Designing an antibody against a DUF433 protein

The target is a DUF433 domain-containing protein from Pseudomonadota: MMSSAIRVQPVPFGVVPCFAGTQVPVKSMFDYLEAGETLDEYLEQYPSVTHTLAIKVLEDSRKSLLTN

The binder begins as this antibody Fv: VH: EVQLQQSGPELVKPGASVKISCKASGYTSRVFPINWMKQSPEKSLEWIGEIHPRYGYTTDNQKFKAKATLTVDKSSSTAYMQLKSLTSEDSAVYYCARLARPYWGQGTSVTVSS VL: DIVLTQSPASLAVSLGQRATISCRASESVSNDDTNVLQWYQQKPGQPPKVLIYAASKLESGVPARFSGSGSGTDFSLNIHPVEEDDIAMYFCQQRLQMPYTFGGGTKLEIK

The predicted pose of the binder on its target:
Amino acid sequence: MMSSAIRVQPVPFGVVPCFAGTQVPVKSMFDYLEAGETLDEYLEQYPSVTHTLAIKVLEDSRKSLLTN
Amino acid sequence: EVQLQQSGPELVKPGASVKISCKASGYTSRVFPINWMKQSPEKSLEWIGEIHPRYGYTTDNQKFKAKATLTVDKSSSTAYMQLKSLTSEDSAVYYCARLARPYWGQGTSVTVSS
Amino acid sequence: DIVLTQSPASLAVSLGQRATISCRASESVSNDDTNVLQWYQQKPGQPPKVLIYAASKLESGVPARFSGSGSGTDFSLNIHPVEEDDIAMYFCQQRLQMPYTFGGGTKLEIK
């Protein structure tokens, strides 16, 4: 189930899930975190993404894993 | 220390294309997008777009979508911007930069003359 | 697109006095977390250098005589006391909404 903090956006060759109200792909947050960067450093790069949106996506991802 | 090194000045004829390079050193740029800006003498700085260094995704300013193409060579940590169908209005200094934890390249002057 | 309007376009200030540069946005550049507005200094032949981020936070290594204020749509850069080294162009930039946009610039001169 897709989080309410996510909307798909058209790109060349398909669509990409973005933080709601932005053109920022959600995948970029996971890329930054997986590369060892902090969430605060990520949010400085993409300030249209609020802490609330980022945390919501993280929480919904955790919830999805735990309910399976 | 972070450095973004851009390719040298270009003097070109109308209708030509040019490809500007931007090489990161002294700090990994794999995570942070490389942003491109245009500065002409009589205009403010304009954001052209950004390119994600790991995945090659771009976010373009629609104003420049037909003019500029952004690419990256991940193996050399080098971002590229190609400008096509050049006119005198494209004469400017072009910068690459990281805008979070900001650091700007030295700029690349492009002069289009007939 | 968010339009940033700087004023004045040119400003002449005596050494030791205060310079104030205004940046007005056509839409709010604030979200729930921060004001997403930066100030840059640019000297001839050089790339822009960031002075202020988040509207009011001083970048590391920037002298304390630079300060920023404002929120929402109205922002100011203050330089006090003005020194000869401050002769430059000054730009505001918003990074809240793509495309990112810049103000038209303000030229600071010493009279």

The site spans a helical surface rich in acids (Asp31, Glu37, Glu41, Glu44), along with Tyr32, Gln45 and the loop carrying Tyr46 and Pro47. Numbering is sequential along each chain. Binder residues are marked heavy or light; the rest are the target's. Every structure and binding effect here is computed, not measured.

What happens with heavy Phe32 to Trp, heavy Arg54 to Lys and light Met98 to Phe? The original phenylalanine grazes Tyr32 and Gln45, the methionine grazes Gln23, and the arginine has no regular partner.

Result: The variant is predicted to improve binding and becomes the working design. Heavy Trp32 also brushes three glutamates, light Phe98 packs against Gln23 with a backbone hydrogen bond, and heavy Glu50 bonds to Tyr46. The larger side chains may fill the interface better.

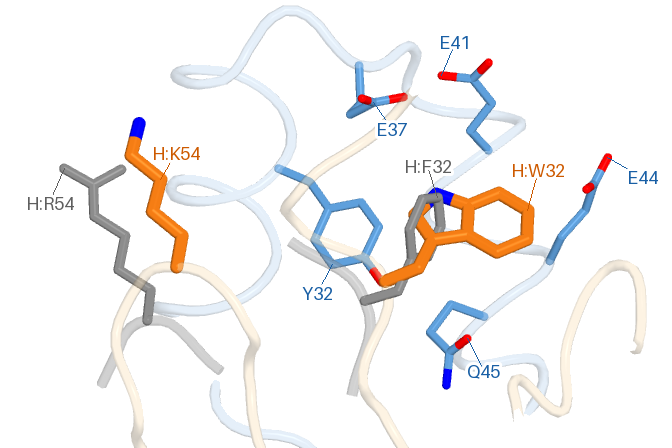
Heavy Phe32 to Trp and Arg54 to Lys with target Tyr32 and Gln45; old side chains are gray, new ones orange, target residues blue. Dashes in these pictures mark polar contacts in a single prediction; the discussion ignores those that don't recur across predictions.

How about heavy Thr58 to Ser, heavy Arg101 to Glu and light Val36 to Leu? The arginine forms a salt bridge with Glu44, and the valine rests on Pro47.

Result: This is computed to be unfavorable. Light Leu36 still meets Pro47, but the salt bridge disappears. A glutamate probably suits this acidic patch poorly.

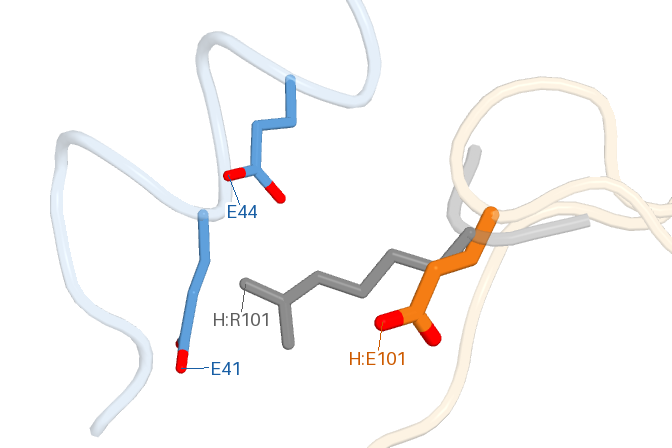
Heavy Arg101 to Glu, with target Glu41 and Glu44.

What follows from heavy Thr59 to Val, light Arg95 to Ser and light Tyr100 to Arg? Light Arg95 hydrogen-bonds to the backbone of Glu44 and Gln45 and lies against Pro47; the tyrosine skims Gln45 and Tyr46.

Result: Expected affinity falls sharply. Light Ser95 makes neither backbone bond, likely because it is too short, and light Asp33 loses hold of Thr50 and His51.

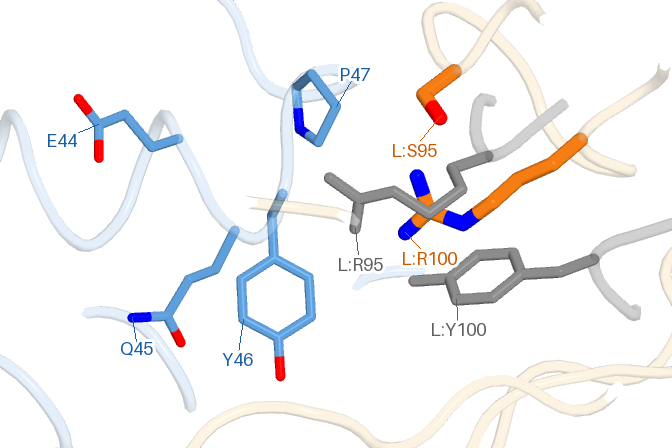
Light Arg95 to Ser and Tyr100 to Arg, with target Glu44 through Pro47.

What of heavy Tyr57 to His, light Asn31 to Met and light Phe98 to Leu? The asparagine bonds to the backbone of Pro47 and Ser48, the phenylalanine holds Gln23, and the tyrosine grazes Ser28 and Asp31.

Result: Binding is predicted to be severely impaired. The complex cannot be modelled reliably, so contacts offer no explanation, though methionine lacks asparagine's hydrogen-bonding amide.

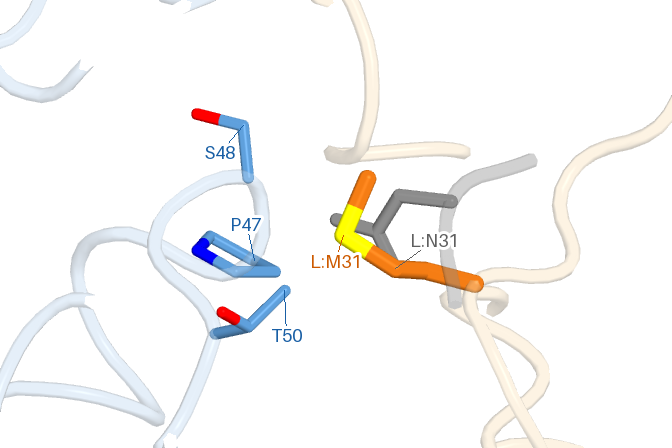
Light Asn31 to Met, with target Pro47, Ser48 and Thr50.

Heavy Pro33 and heavy Ala100 both sit against Gln45. How do heavy Pro33 to Asp, heavy Ile34 to Leu and heavy Ala100 to Pro fare?

Result: They are computed to be strongly unfavorable, although heavy Asp33 bonds to Tyr32 and Tyr46 and heavy Pro100 meets Glu44. Burying a charge or constraining a loop may cost more than these contacts repay.

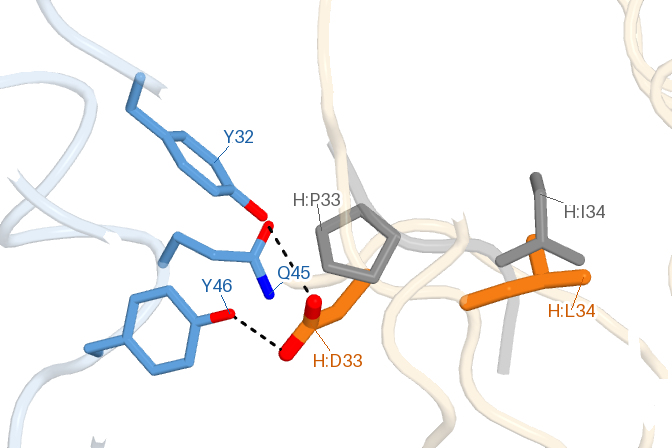
Heavy Pro33 to Asp and Ile34 to Leu, with target Tyr32, Gln45 and Tyr46.

And heavy Thr59 to Pro, light Asp33 to Pro and light Arg95 to Trp? The aspartate touches Thr50 and bonds to the His51 backbone; the arginine grips the backbone of Glu44 and Gln45.

Result: The set is expected to reduce affinity. Light Trp95 keeps only the packing against Pro47, and light Pro33 disengages. The missing hydrogen bonds are a plausible cause.

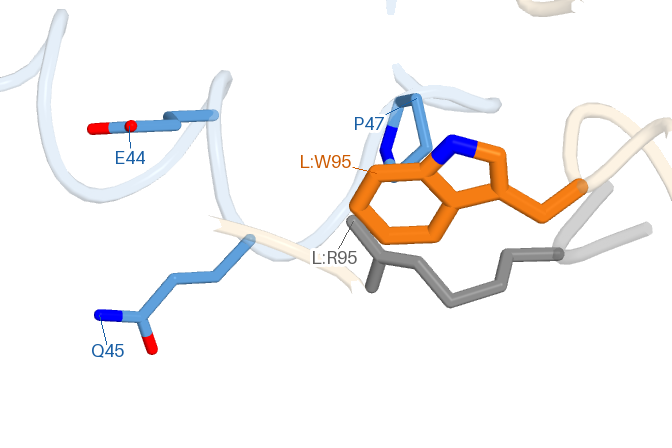
Light Arg95 to Trp, with target Glu44, Gln45 and Pro47.

What comes of heavy Tyr55 to Met, heavy Tyr57 to Arg and light Phe98 to Tyr? Both tyrosines, in CDR-H2, lie by Asp31, while the phenylalanine holds Gln23.

Result: Predicted binding is impaired. Heavy Met55 still meets Asp31 and heavy Arg57 finds Phe13, but light Tyr98 lacks the backbone bond to Gln23. No single cause stands out.

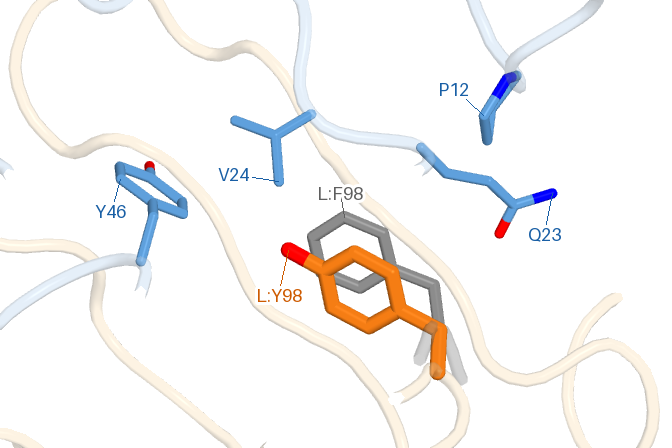
Light Phe98 to Tyr, with target Gln23 and Tyr46.

Where do heavy Tyr55 to Asn, light Val36 to Ile and light Phe98 to Gln lead? The outgoing residues contact Asp31, Pro47 and Gln23, respectively.

Result: The variant is computed to be highly unfavorable, with no dependable placement on the target. Losing two aromatic rings may matter, but that is conjecture.

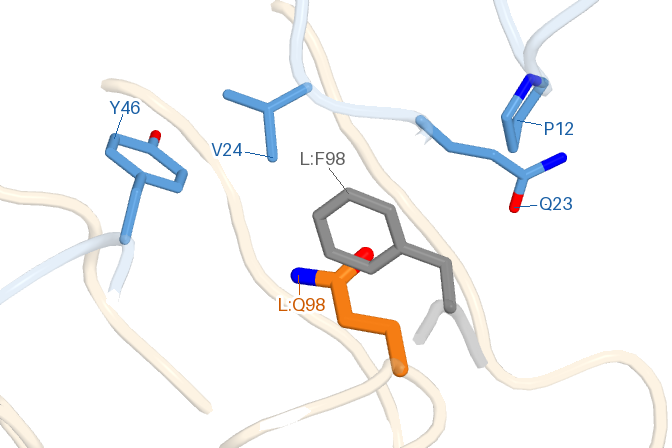
Light Phe98 to Gln, with target Gln23 and Tyr46.

What about heavy Pro33 to Thr, light Asp33 to Thr and light Phe98 to Leu? Their present partners include Gln45, Thr50 and Gln23, in that order.

Result: Affinity is expected to drop. Heavy Thr33 gains hydrogen bonds to Gln45, but light Leu98 leaves Gln23, light Thr33 only skims His51, and heavy Glu50 loses its Tyr46 bond. The losses seem to outweigh the gains.

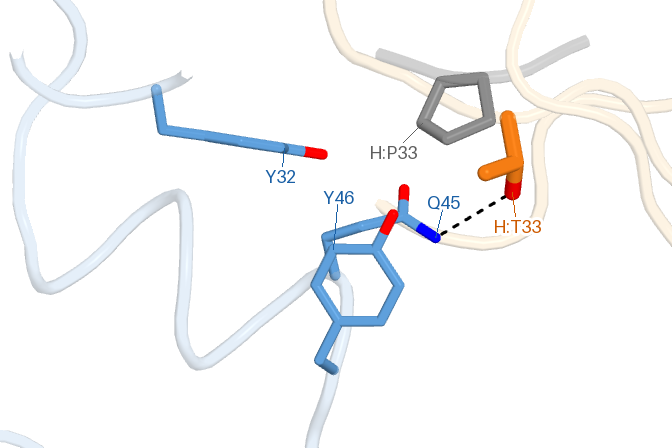
Heavy Pro33 to Thr, with target Tyr32, Gln45 and Tyr46.

How does the interface take heavy Tyr55 to Ser, heavy Tyr57 to Arg and light Phe98 to Ser? The tyrosines border Asp31, and the phenylalanine meets Gln23.

Result: The replacements are predicted to impair binding greatly. No trustworthy structure emerges; perhaps removing three rings leaves too little packing surface.

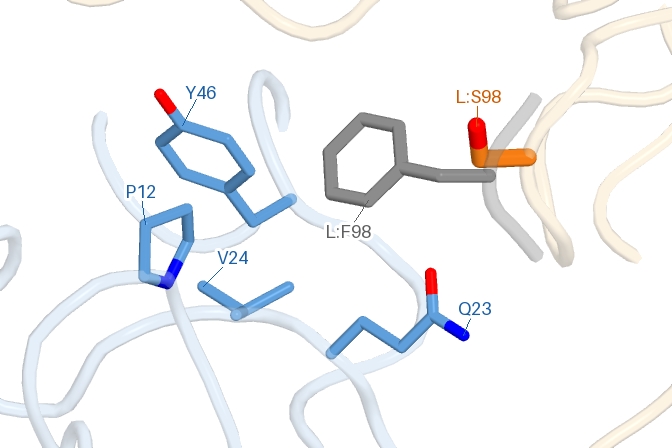
Light Phe98 to Ser, with target Gln23 and Tyr46.

What do heavy His52 to Ile and heavy Tyr55 to Asp do? The histidine has no lasting contact, and the tyrosine leans on Asp31.

Result: The pair is computed to be favorable and joins the working design. Heavy Asp55 forms a salt bridge with Lys27, which may offset its closeness to the like-charged Asp31. Heavy Ile52 grazes Ser28 and Tyr46, while heavy Val31 and heavy Lys54 now pack against Asp31.

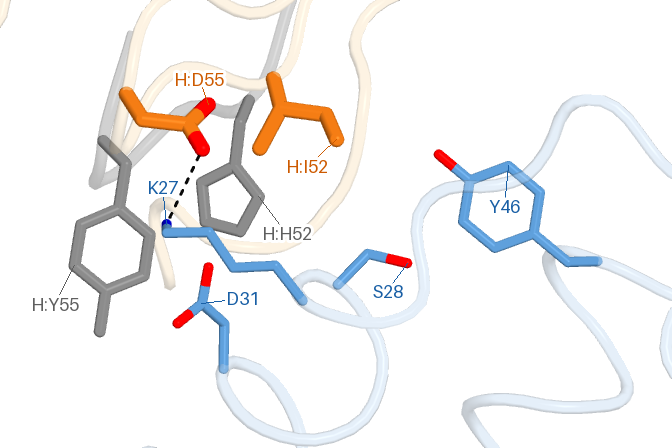
Heavy Tyr55 to Asp and His52 to Ile, with target Lys27, Asp31 and Tyr46.

What should we expect from heavy Val31 to Ile, heavy Tyr57 to Ile and light Leu96 to Gln? The valine meets Asp31, Tyr32 and Ala35, the tyrosine now covers Val16 and Pro25, and the leucine touches Ser48.

Result: Predicted affinity is reduced. Heavy Ile31 adds Glu37, but heavy Ile57 leaves the nonpolar patch and heavy Trp32 loses its Glu37 bond. Either loss could contribute.

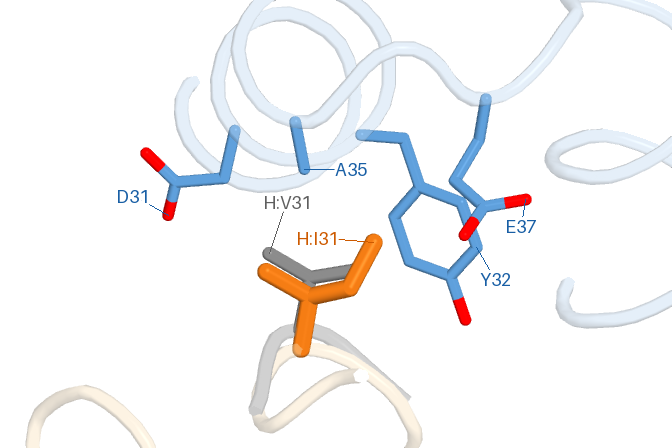
Heavy Val31 to Ile, with target Asp31, Tyr32, Ala35 and Glu37.

What if three starting residues return, through heavy Trp32 to Phe, heavy Ile52 to His and light Phe98 to Met? The tryptophan contacts Tyr32, Glu37 and Glu41, the isoleucine grazes Tyr46, and light Phe98 meets Gln23 and Tyr46.

Result: Computed binding is about the same, and the working design stands. Heavy Phe32 keeps only Tyr32, but heavy His52 bonds to Tyr46 and light Met98 to Gln23, possibly compensating. The retained heavy Asp55 may therefore underlie the preceding gain.

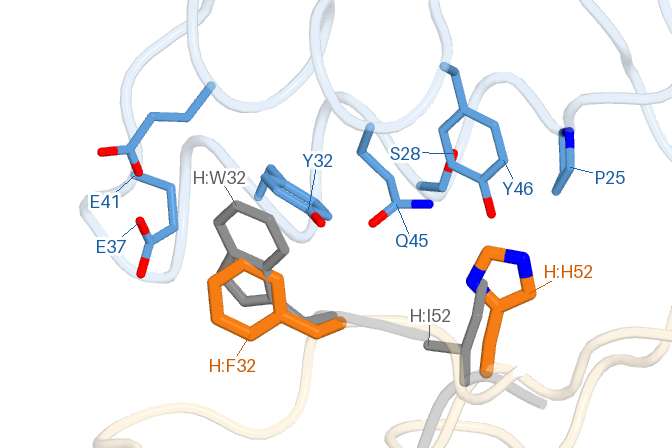
Heavy Trp32 to Phe and Ile52 to His, with target Tyr32, Glu37 and Tyr46.

And heavy Trp32 to Phe with heavy Pro33 to Met and heavy Asp55 to Tyr? The tryptophan spans Tyr32, Glu37 and Glu41, the proline meets Gln45, and the aspartate pairs with Lys27.

Result: This combination is computed to be very unfavorable. The antibody shifts, heavy Phe32 disengages, and the Lys27 bridge goes. Heavy Met33, against Gln45 and Tyr46, may fit poorly there.

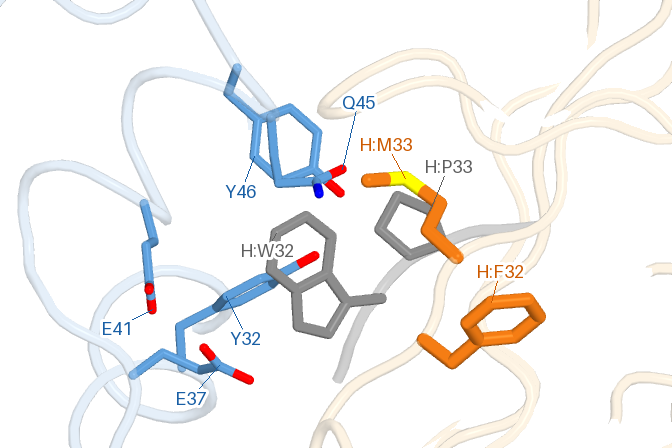
Heavy Pro33 to Met and Trp32 to Phe, with target Tyr32, Gln45 and Tyr46.

How do light Thr34 to Gly and light Phe98 to Tyr compare? The threonine has no stable partner; the phenylalanine touches Gln23 and Tyr46.

Result: Expected affinity is essentially unchanged, and neither is kept. Light Tyr98 retains Gln23. New bonds elsewhere to Gln45 and His51 may balance heavy Glu50's loss of Tyr46.

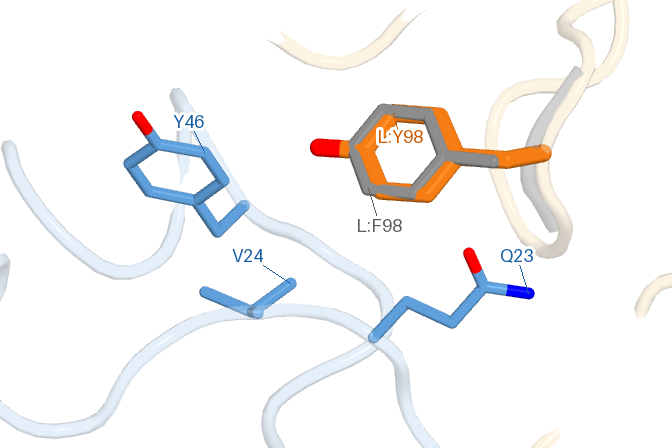
Light Phe98 to Tyr, with target Gln23, Val24 and Tyr46.

What happens with heavy Val31 to Met, light Asp33 to Met and light Arg95 to Asn? The valine rests on the helix around Tyr32, while the other two bond to the target's backbone.

Result: They are predicted to impair binding. Heavy Met31 preserves its position's contacts, but both light replacements lose their hydrogen bonds, again suggesting that arginine's reach matters.

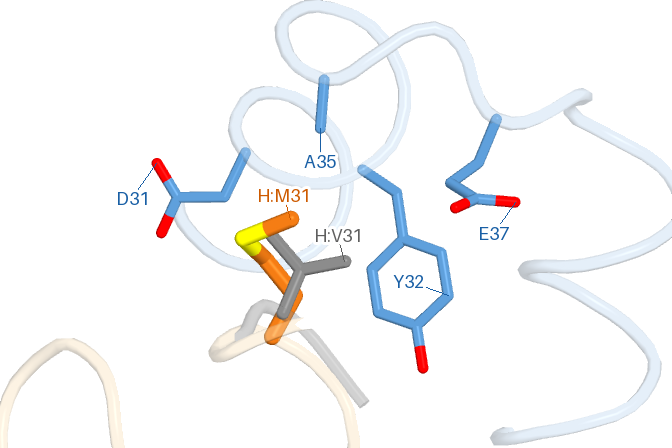
Heavy Val31 to Met, with target Asp31, Tyr32 and Ala35.

What of heavy Trp32 to His, heavy Ala100 to Thr and light Asn35 to Asp? The tryptophan contacts Tyr32, Glu37 and Glu41, the alanine Glu44 and Gln45, and the asparagine nothing consistently.

Result: The variant is expected to enhance affinity and becomes the working design. Heavy His32 keeps Tyr32, heavy Thr100 adds a hydrogen bond to Gln45, and heavy Arg101 gains a salt bridge with Glu37. These polar pairings may outweigh packing lost at Glu41 and Thr50.

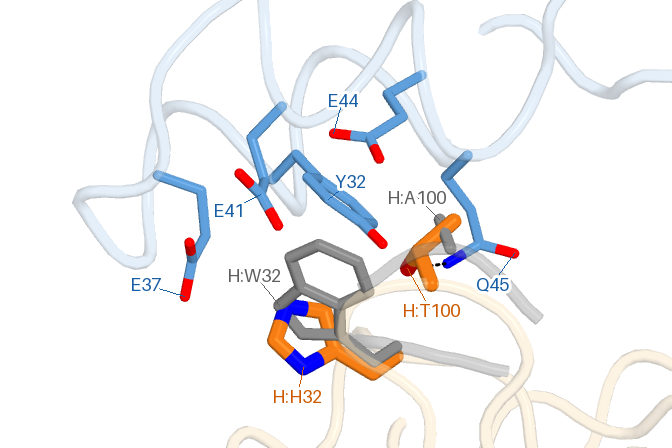
Heavy Trp32 to His and Ala100 to Thr, with target Tyr32, Glu37 and Gln45.

That variant is the best overall, with a confidently modelled interface and far better predicted binding than the start. It carries heavy His32, Ile52, Lys54, Asp55 and Thr100, and light Asp35 and Phe98: VH: EVQLQQSGPELVKPGASVKISCKASGYTSRVHPINWMKQSPEKSLEWIGEIIPKDGYTTDNQKFKAKATLTVDKSSSTAYMQLKSLTSEDSAVYYCARLTRPYWGQGTSVTVSS VL: DIVLTQSPASLAVSLGQRATISCRASESVSNDDTDVLQWYQQKPGQPPKVLIYAASKLESGVPARFSGSGSGTDFSLNIHPVEEDDIAMYFCQQRLQFPYTFGGGTKLEIK

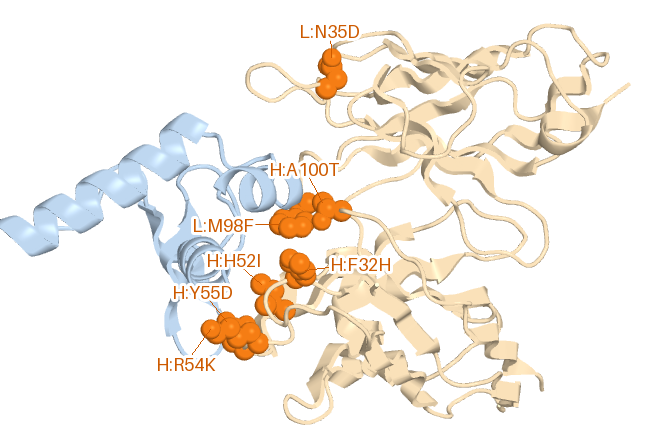
The final complex, target pale blue and binder pale orange, with side chains that differ from the start as orange spheres.

What, then, does this target want? Because replacements come in groups, individual roles remain inferences. The predictions favor matched charges: heavy Arg101 by Glu37 and Glu41, heavy Lys54 by Asp31, and heavy Asp55 by Lys27. They favor hydrogen-bonding side chains, with light Arg95 and light Asn31 reaching the backbone of Glu44, Gln45 and Pro47, heavy Thr100 meeting Gln45, and heavy Glu50 meeting Tyr46. Packing comes from compact heavy Val31, heavy Pro33 and light Val36, rings at heavy 32 and 57, and Phe at light 98, where Met or Tyr also appears tolerable.

The predictions disfavor variants that make heavy 101 acidic, replace light Arg95, heavy Pro33 or heavy Tyr57, or put Leu, Gln or Ser at light 98, even when new hydrogen bonds appear elsewhere.